# Mutating a nanobody against a CARD domain-containing protein

The target is a CARD domain-containing protein from Bilateria: MDEKHKELLELHRSKFVRAIDVDRIYSILKSADVLSDDDISTINSQTSKTAKVEKLLDILPSKGMLAFQNLCHALETTYPHLLTLMFLGGNHKNATVATLTI

The starting nanobody, numbered sequentially along its chain: QVQLQESGGGLVQAGGSLRLSCAASEHIDNMLLLGWFRQAPGKEREFVAAITGRGGATYYADSVKGRFTISRDNAKRTQYLQMSSLKPEDTAVYYCAAVPWRLVYGGNEFNVYWGQGTQVTVSS

In silico complex, binder last:
Amino acid sequence: MDEKHKELLELHRSKFVRAIDVDRIYSILKSADVLSDDDISTINSQTSKTAKVEKLLDILPSKGMLAFQNLCHALETTYPHLLTLMFLGGNHKNATVATLTI
Amino acid sequence: QVQLQESGGGLVQAGGSLRLSCAASEHIDNMLLLGWFRQAPGKEREFVAAITGRGGATYYADSVKGRFTISRDNAKRTQYLQMSSLKPEDTAVYYCAAVPWRLVYGGNEFNVYWGQGTQVTVSS
Repeated sequence: MDEKHKELLELHRSKFVRAIDVDRIYSILKSADVLSDDDISTINSQTSKTAKVEKLLDILPSKGMLAFQNLCHALETTYPHLLTLMFLGGNHKNATVATLTI
Repeated sequence: QVQLQESGGGLVQAGGSLRLSCAASEHIDNMLLLGWFRQAPGKEREFVAAITGRGGATYYADSVKGRFTISRDNAKRTQYLQMSSLKPEDTAVYYCAAVPWRLVYGGNEFNVYWGQGTQVTVSS
């Protein structure tokens, strides 16, 4: 995963943990070969919905150069609100969002 | 670089309607997200509405939900904000924004793009 994308995910980690149900995005990430069956088993072994998202976000940075774009494909249909928050910050200037993407 | 130009702002009476346009220098299919923000005098810029460039999924601020509609026309490289049941508190400068897919692919572009803004004034 590109370092700028890792930083963007870390900056918005708490928003993702609160909102995401991993079961809604497994299909897209599995079909794109971002997550293996073993990865999904490891994530599903966590005891709460929030702990599952924490584990997903721990794993994704190691899943290659296509991991971030496939996460955005998954969020486009499931959580368009999270894309808006991640890139547009829910606030004012492009400088804030551009800073977040470094 | 994506260039964005807003139009369609003006003075309108409370309860009235107005349609804003935002022309882009690139095809809408090149965008992950398109959106509208607004800034009233002395306030921070706030989110109004967003639409995904390819899928057309929409998201609205609670303050405008049911009154405003975001849409896009790929052939015209344009996004629209249809505003209805306008209130004096909708008075602001409205800015369009675009997030290109190439930002997501890890290329050289790391910017969200903004228009210059168009004034909307709602009188009582």

Every structure and every effect on binding described here is a computational prediction, not a measurement.

## CDR3 and CDR2 against the target's helices

The first mutant has isoleucine in place of Val99 and tryptophan in place of Phe110, both in the nanobody's CDR3. Val99 rests on the target's Phe87 and Leu88, and Phe110 on its Lys4. This mutant ranks lower than the starting design, which remains the parent sequence. Ile99 adds target Thr84 to its neighbors, and Trp110 spreads over target Lys4, His5, Leu8 and Phe87. The contacts do not explain the drop, but they show that touching more of the target need not help.

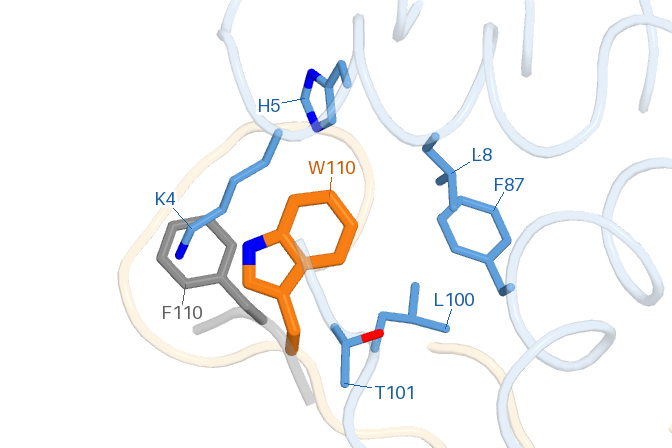
Tryptophan in place of Phe110 near target Lys4, His5, Leu8 and Phe87, with the old side chain gray, the new one orange and target residues blue. The close-ups each come from a single predicted structure, whose polar contacts are dashed; only those that persist from model to model count as bonds in the text.

In CDR2, valine in place of Tyr59 replaces a ring that lies against the target's His81. The calculation favors this mutation, and the mutant becomes the parent sequence. Val59 touches both Pro80 and His81 of the target, and the nanobody shifts, bringing its Trp101 against target Glu76 and its Trp114 against target Val97. A short, branched side chain may let CDR2 settle more comfortably on this helix.

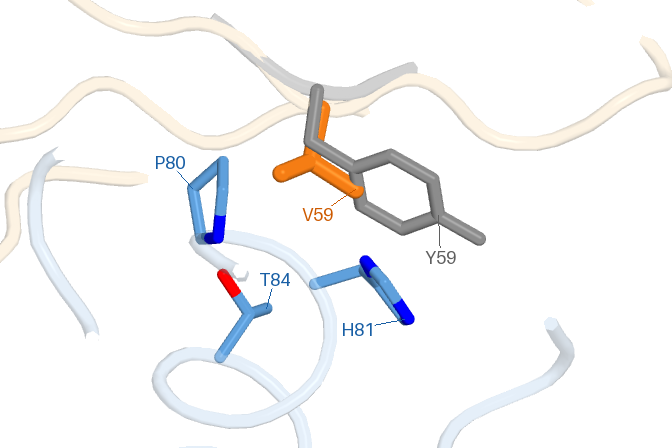
Valine in place of Tyr59, with target Pro80, His81 and Thr84.

The next mutant has isoleucine in place of Val99, valine in place of Trp101, arginine in place of Gly107 and tryptophan in place of Asn108. In the parent sequence, Val99 sits on target Phe87 and Leu88, Trp101 covers target Cys72, His73 and Glu76, Gly107 makes a backbone hydrogen bond to target Asp2, and Asn108 grazes target Lys4. The mutant ranks far lower. Arg107 forms a salt bridge with Asp2 and Trp108 finds target Leu66 and Gln69, but Val101 has no stable partner, and the nanobody's Leu103 loses its hold on target His5 and Phe87. The rearrangement of CDR3 probably costs more than the new contacts return.

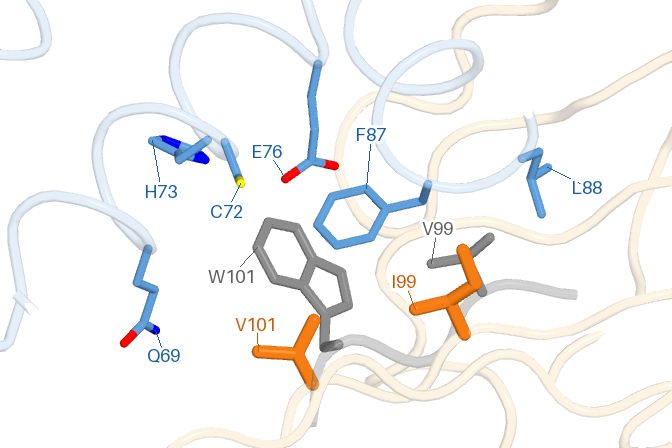
Isoleucine in place of Val99 and valine in place of Trp101, with target Cys72, His73, Glu76, Phe87 and Leu88.

## The hydrophobic patch and its rim

The nanobody's Leu33, in CDR1, nestles among target Leu83, Phe87 and Leu88. Phenylalanine in place of Leu33 comes with arginine in place of Ala57, leucine in place of Gly107 and leucine in place of Phe110, whose old residues meet target Pro80, Asp2, and Lys4 with His5, respectively. The calculation strongly disfavors the set. Phe33 touches Leu83 and Thr84 but misses Phe87 and Leu88, Leu107 loses the hydrogen bond, and Leu110 makes only glancing contacts. These losses seem to outweigh a new hydrogen bond from Arg57 to the backbone of target Thr77.

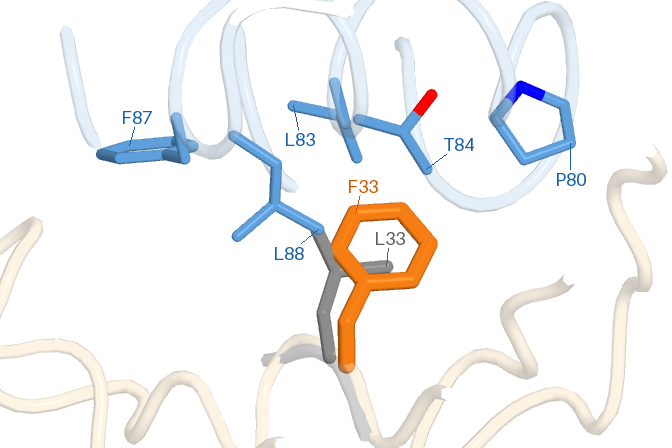
Phenylalanine in place of Leu33, with target Leu83, Thr84, Phe87 and Leu88.

Phenylalanine in place of Leu33 appears again, now with glutamine in place of Leu32, leucine in place of Thr52 and leucine in place of Val59. Leu32 shares target Leu83 and Phe87 with Leu33, Thr52 leans on target Glu76, and Val59 on target Pro80 and His81. This mutant also ranks far below the parent sequence. No reliable complex is predicted, so there are no new contacts to read. A polar group on the hydrophobic patch or extra bulk beside it could be responsible.

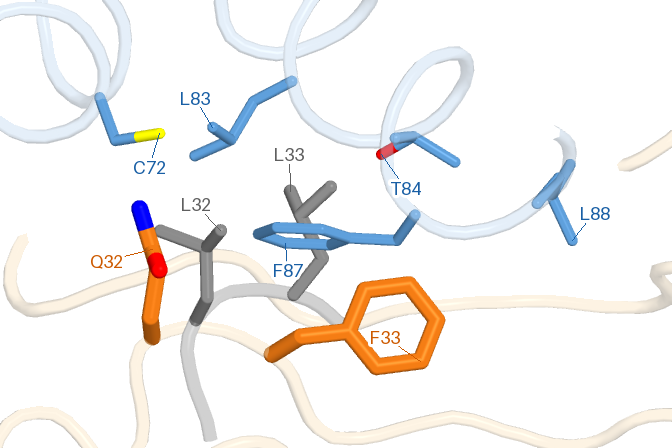
Phenylalanine in place of Leu33 and glutamine in place of Leu32, with target Leu83, Phe87 and Leu88.

Another mutant carries tyrosine in place of Thr52, tryptophan in place of Ala57, serine in place of Asn108 and isoleucine in place of Phe110. Thr52 and Ala57 face target Glu76 and Pro80, while Asn108 brushes target Lys4 and Phe110 lies on Lys4 and His5. It is heavily disfavored, and again its placement on the target is uncertain. Large rings may not fit where CDR2 had small side chains, though the CDR3 mutations could also contribute.

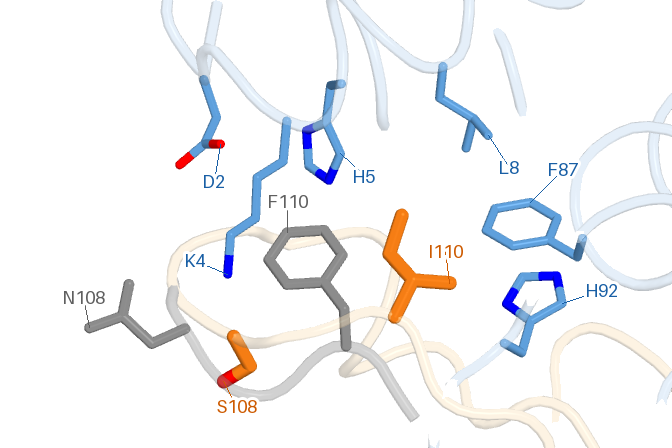
Isoleucine in place of Phe110 and serine in place of Asn108, with target Asp2, Lys4, His5 and Phe87.

Next come isoleucine in place of Leu32, phenylalanine in place of Trp101, arginine in place of Gly107 and tyrosine in place of Phe110. On the target, the old residues touch Leu83 and Phe87, the Cys72 to Glu76 stretch, Asp2, and Lys4 with His5, in that order. The mutant ranks lower. Ile32 keeps its partners, but in a shifted pose Phe101 meets only target Gln69, Tyr110 moves to Phe87, and Arg107 has no lasting contact. CDR3 appears to have slipped from its anchors.

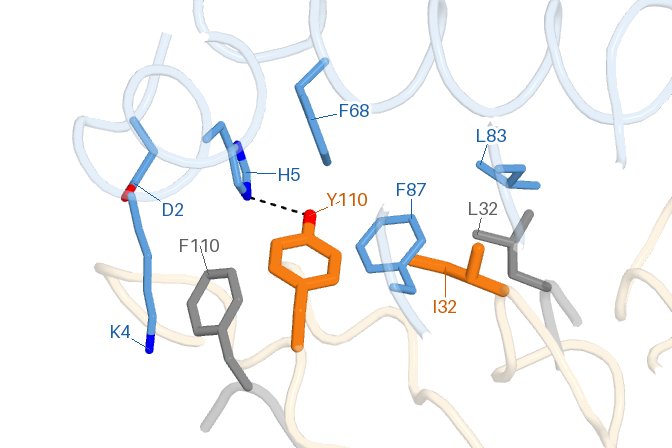
Tyrosine in place of Phe110 and isoleucine in place of Leu32, with target Lys4, His5, Leu83 and Phe87.

Lysine in place of Thr52, beside target Glu76, is paired with tyrosine in place of Asn111, which only skims target Asn94. The pair ranks far lower. Lys52 forms a salt bridge with Glu76 and Tyr111 reaches target Thr101, but the nanobody moves: Leu33 leaves target Phe87, Ala57 leaves target Pro80 and Trp101 leaves target Cys72. A charge pair is probably a poor trade when established packing is lost along the way.

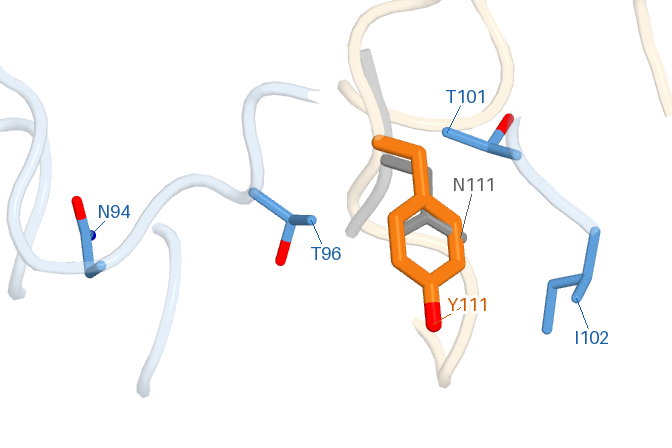
Tyrosine in place of Asn111, with target Asn94, Thr96 and Thr101.

Asparagine in place of Leu33, on its own, tests the contact with target Leu83, Phe87 and Leu88. The calculation strongly disfavors it and finds no dependable binding arrangement. Asparagine is close to leucine in size, so polarity is the likely cause: burying an amide among hydrocarbon side chains strips away its water without offering hydrogen bonds in return.

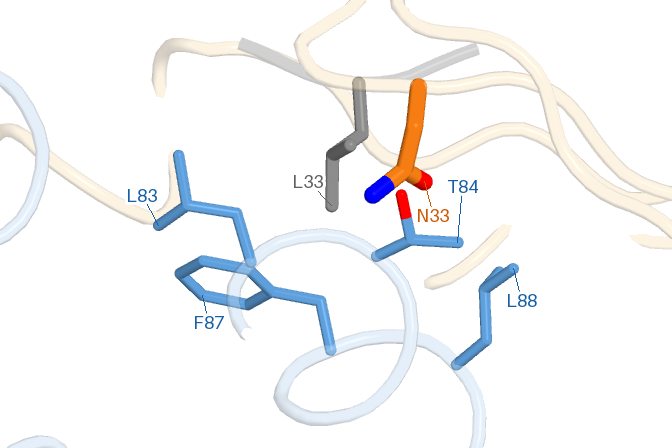
Asparagine in place of Leu33, with target Leu83, Thr84, Phe87 and Leu88.

## CDR3 and the two ends of the target chain

Glutamine in place of Asn111 lengthens a side chain that has only a faint contact with target Asn94. The ranking is essentially unchanged, and the parent sequence is kept. Gln111 just brushes target Leu100, and the nanobody's Ala50 picks up target Thr84. An amide at this edge of the interface seems to contribute little at either length.

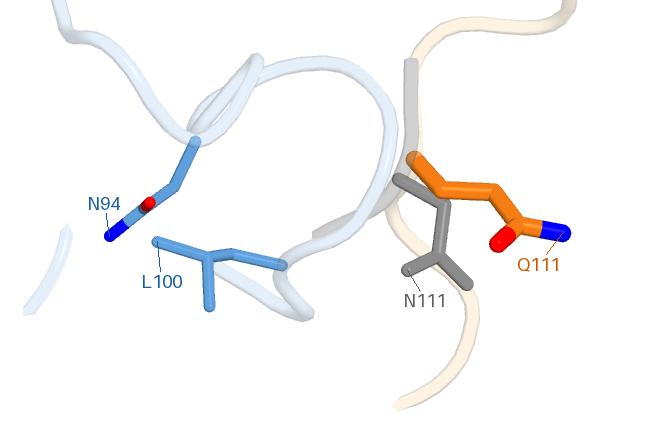
Glutamine in place of Asn111, with target Asn94 and Leu100.

The following mutant has valine in place of Ala57, phenylalanine in place of Trp101, glycine in place of Tyr105 and tyrosine in place of Phe110. Their target partners in the parent sequence are, in order, Pro80, the Cys72 to Glu76 stretch, Gln69, and Lys4 with His5. It falls far down the ranking. Val57 stays on Pro80 and Tyr110 moves to target Leu8, but Phe101 hardly reaches the target and Gly105 loses contact. Shrinking one ring and removing another plausibly leaves CDR3 too little grip on the helix around Gln69.

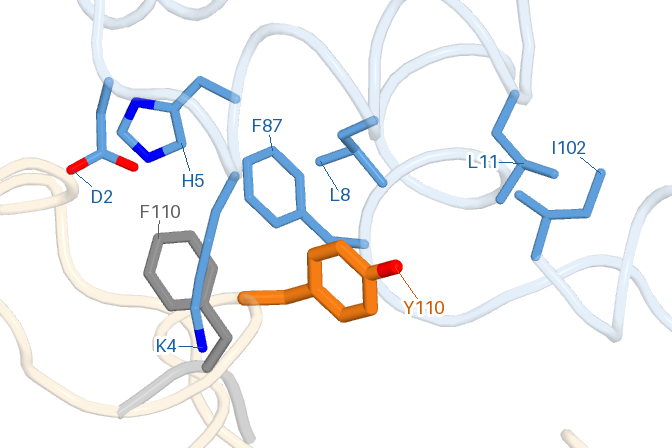
Tyrosine in place of Phe110, with target Lys4, His5, Leu8 and Phe87.

Glycine in place of Ala57, arginine in place of Trp101, glutamate in place of Leu103 and proline in place of Gly107 are introduced together. Ala57 touches target Pro80, and Trp101 target Cys72, His73 and Glu76. Leu103 rests on target Phe87 with its backbone bonded to target His5, and Gly107 bonds to target Asp2. The mutant ranks higher and becomes the parent sequence.

In the altered pose, Arg101 forms a salt bridge with Glu76, and the backbones of Glu103 and Gly106 hydrogen-bond to target Lys4. The nanobody's Tyr105 gains target Cys72, while Gly57 and Pro107 touch the target only lightly. The charge pair and the reseated loop may explain the gain, with proline perhaps stiffening CDR3, but no single mutation can be credited.

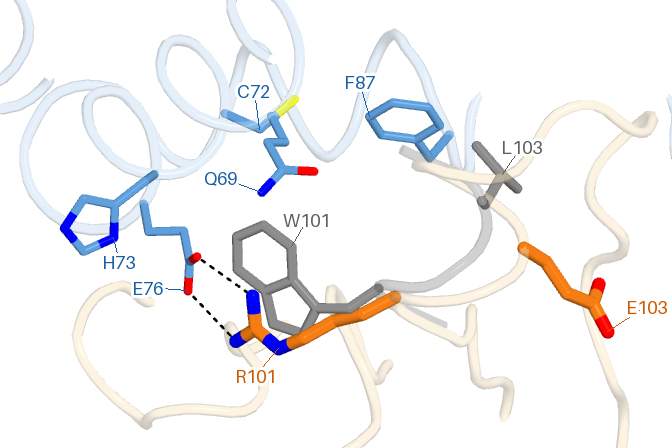
Arginine in place of Trp101 and glutamate in place of Leu103, with target Cys72, His73, Glu76 and Phe87.

On this new parent sequence, glycine in place of Thr52 joins leucine in place of Val99, phenylalanine in place of Val104 and phenylalanine in place of Tyr105. Thr52 contacts target Glu76, Val99 target Phe87 and Leu88, Val104 target His5 and Phe87, and Tyr105 target Phe68, Gln69 and Cys72. The combination is strongly disfavored. Phe105 keeps its partners, but Gly52 loses Glu76, Leu99 loses Leu88, and Phe104 trades Phe87 for target Leu8 and Phe68. The backbone bond from the nanobody's Glu103 to target Lys4 also breaks, suggesting that the added bulk displaces the loop.

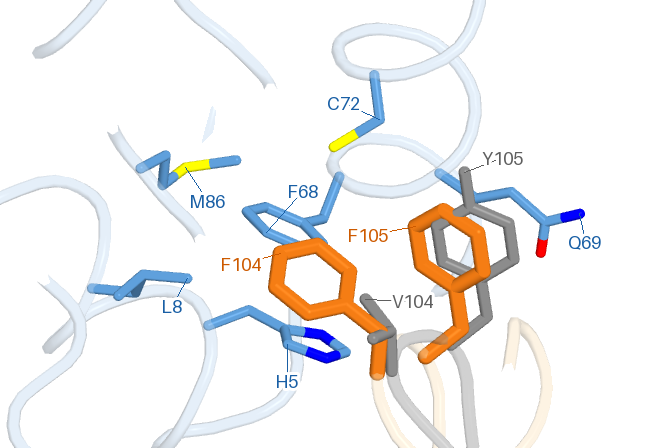
Phenylalanine in place of both Tyr105 and Val104, with the old binder laid onto the new pose near target His5, Leu8, Phe68, Gln69 and Cys72.

## CDR1 and the surface around target Glu76

Serine in place of Asn30 alters a CDR1 residue with no regular target partner. The calculation is about indifferent, and the parent sequence stands. Ser30 also stays clear of the target, which likely explains the lack of effect.

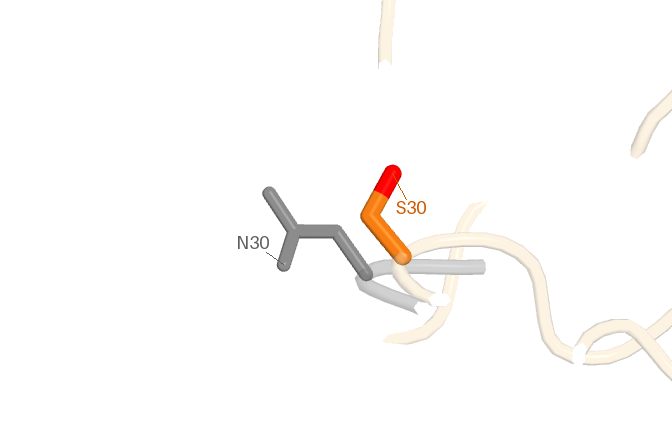
Serine in place of Asn30, with no target residue close enough to be drawn.

Another mutant has glycine in place of Leu32, aspartate in place of Glu103, alanine in place of Asn108 and glycine in place of Asn111. Leu32 now lies against target Glu76 and Phe87, Glu103 and Asn108 make backbone hydrogen bonds to target Lys4, and Asn111 grazes target Lys93. It ranks far lower. Gly32 gives up Phe87, and positions 103, 106 and 108 of the nanobody all lose their bonds to Lys4. Even backbone contacts can depend on side chains, presumably because these help shape the loop.

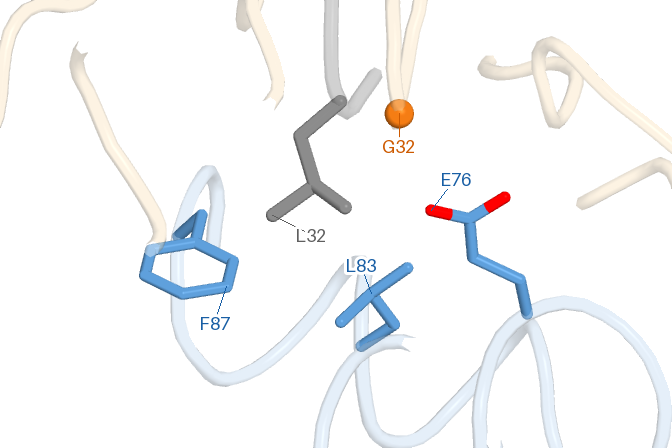
Glycine in place of Leu32, with target Glu76, Leu83 and Phe87.

Isoleucine in place of Leu33 comes with phenylalanine in place of Tyr105. Leu33 sits on target Leu83, Phe87 and Leu88, and Tyr105 on target Phe68, Gln69 and Cys72. The calculation favors this mutant, making it the parent sequence. Ile33 exchanges Phe87 for target Thr84, and Phe105 keeps the same neighbors without the hydroxyl. In CDR2, Thr52 and the backbone of Arg54 gain hydrogen bonds to target Glu76, although the nanobody's Val99 and Val112 come away from Leu88. Both mutations preserve hydrophobic character and may refine the fit, but their shares cannot be separated.

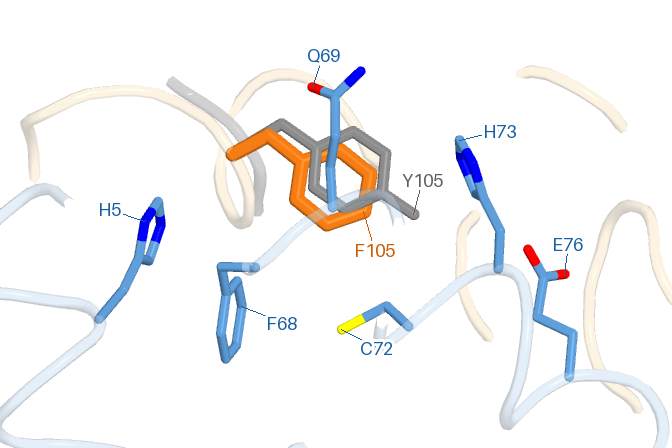
Phenylalanine in place of Tyr105, with target Phe68, Gln69 and Cys72.

Asparagine in place of Arg101, the salt-bridge partner of target Glu76, is combined with alanine in place of Pro107, which skims target Asp2 and Lys4. The mutant ranks lower and is set aside. Asn101 makes no persistent contact, Ala107 only brushes Lys4, and the nanobody's Thr52 loses its bond to the Glu76 backbone. This fits a role for the salt bridge, though losing proline's rigidity may matter too.

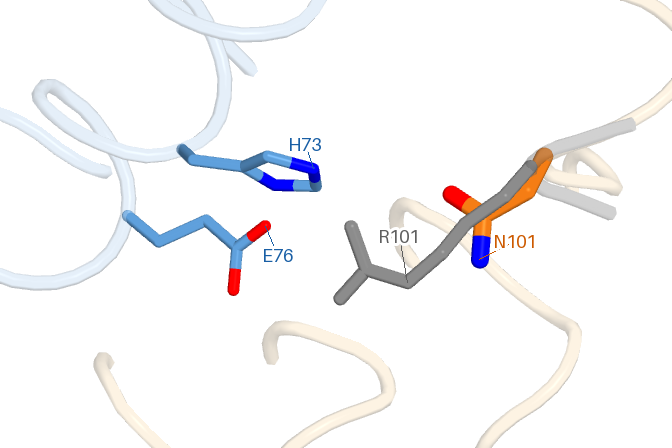
Asparagine in place of Arg101, with target His73 and Glu76.

## The interface as a whole

The best design carries Ile33, Gly57, Val59, Arg101, Glu103, Phe105 and Pro107. It ranks far higher than the starting nanobody, and its interface is predicted with confidence.

Its sequence is: QVQLQESGGGLVQAGGSLRLSCAASEHIDNMLILGWFRQAPGKEREFVAAITGRGGGTVYADSVKGRFTISRDNAKRTQYLQMSSLKPEDTAVYYCAAVPRREVFGPNEFNVYWGQGTQVTVSS

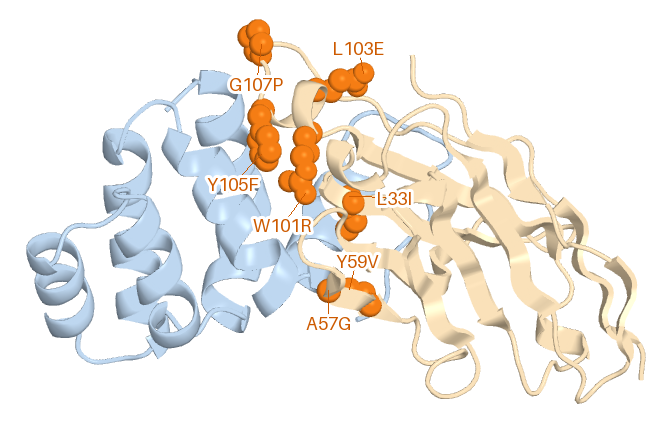
The whole final complex, with the target pale blue, the binder pale orange and the side chains that differ from the start as orange spheres.

The predictions favor hydrophobic cover for the target's Leu83, Thr84, Phe87 and Leu88. Nanobody Leu32, Ile33, Val99, Val104 and Phe110 supply it, helped by framework Phe37 and Phe47. Position 33 does best with leucine or isoleucine, and position 105 suits an aromatic ring against target Phe68, Gln69 and Cys72.

Around target Glu76, Pro80 and His81, the predictions favor Arg101 for a salt bridge and compact CDR2 side chains: Thr52, Gly57 and Val59. Target Lys4 and His5 are held by hydrogen bonds from the CDR3 backbone at positions 103, 104, 106 and 108, so the loop's shape probably matters as much as its side chains.

The clearest thing to avoid is a polar amide at position 33. Bulky CDR2 side chains and replacements of Thr52 or Phe110 are also disfavored, though only ever in combination with other mutations. A new salt bridge or a larger ring is not expected to strengthen binding if it comes at the cost of the existing packing and backbone bonds.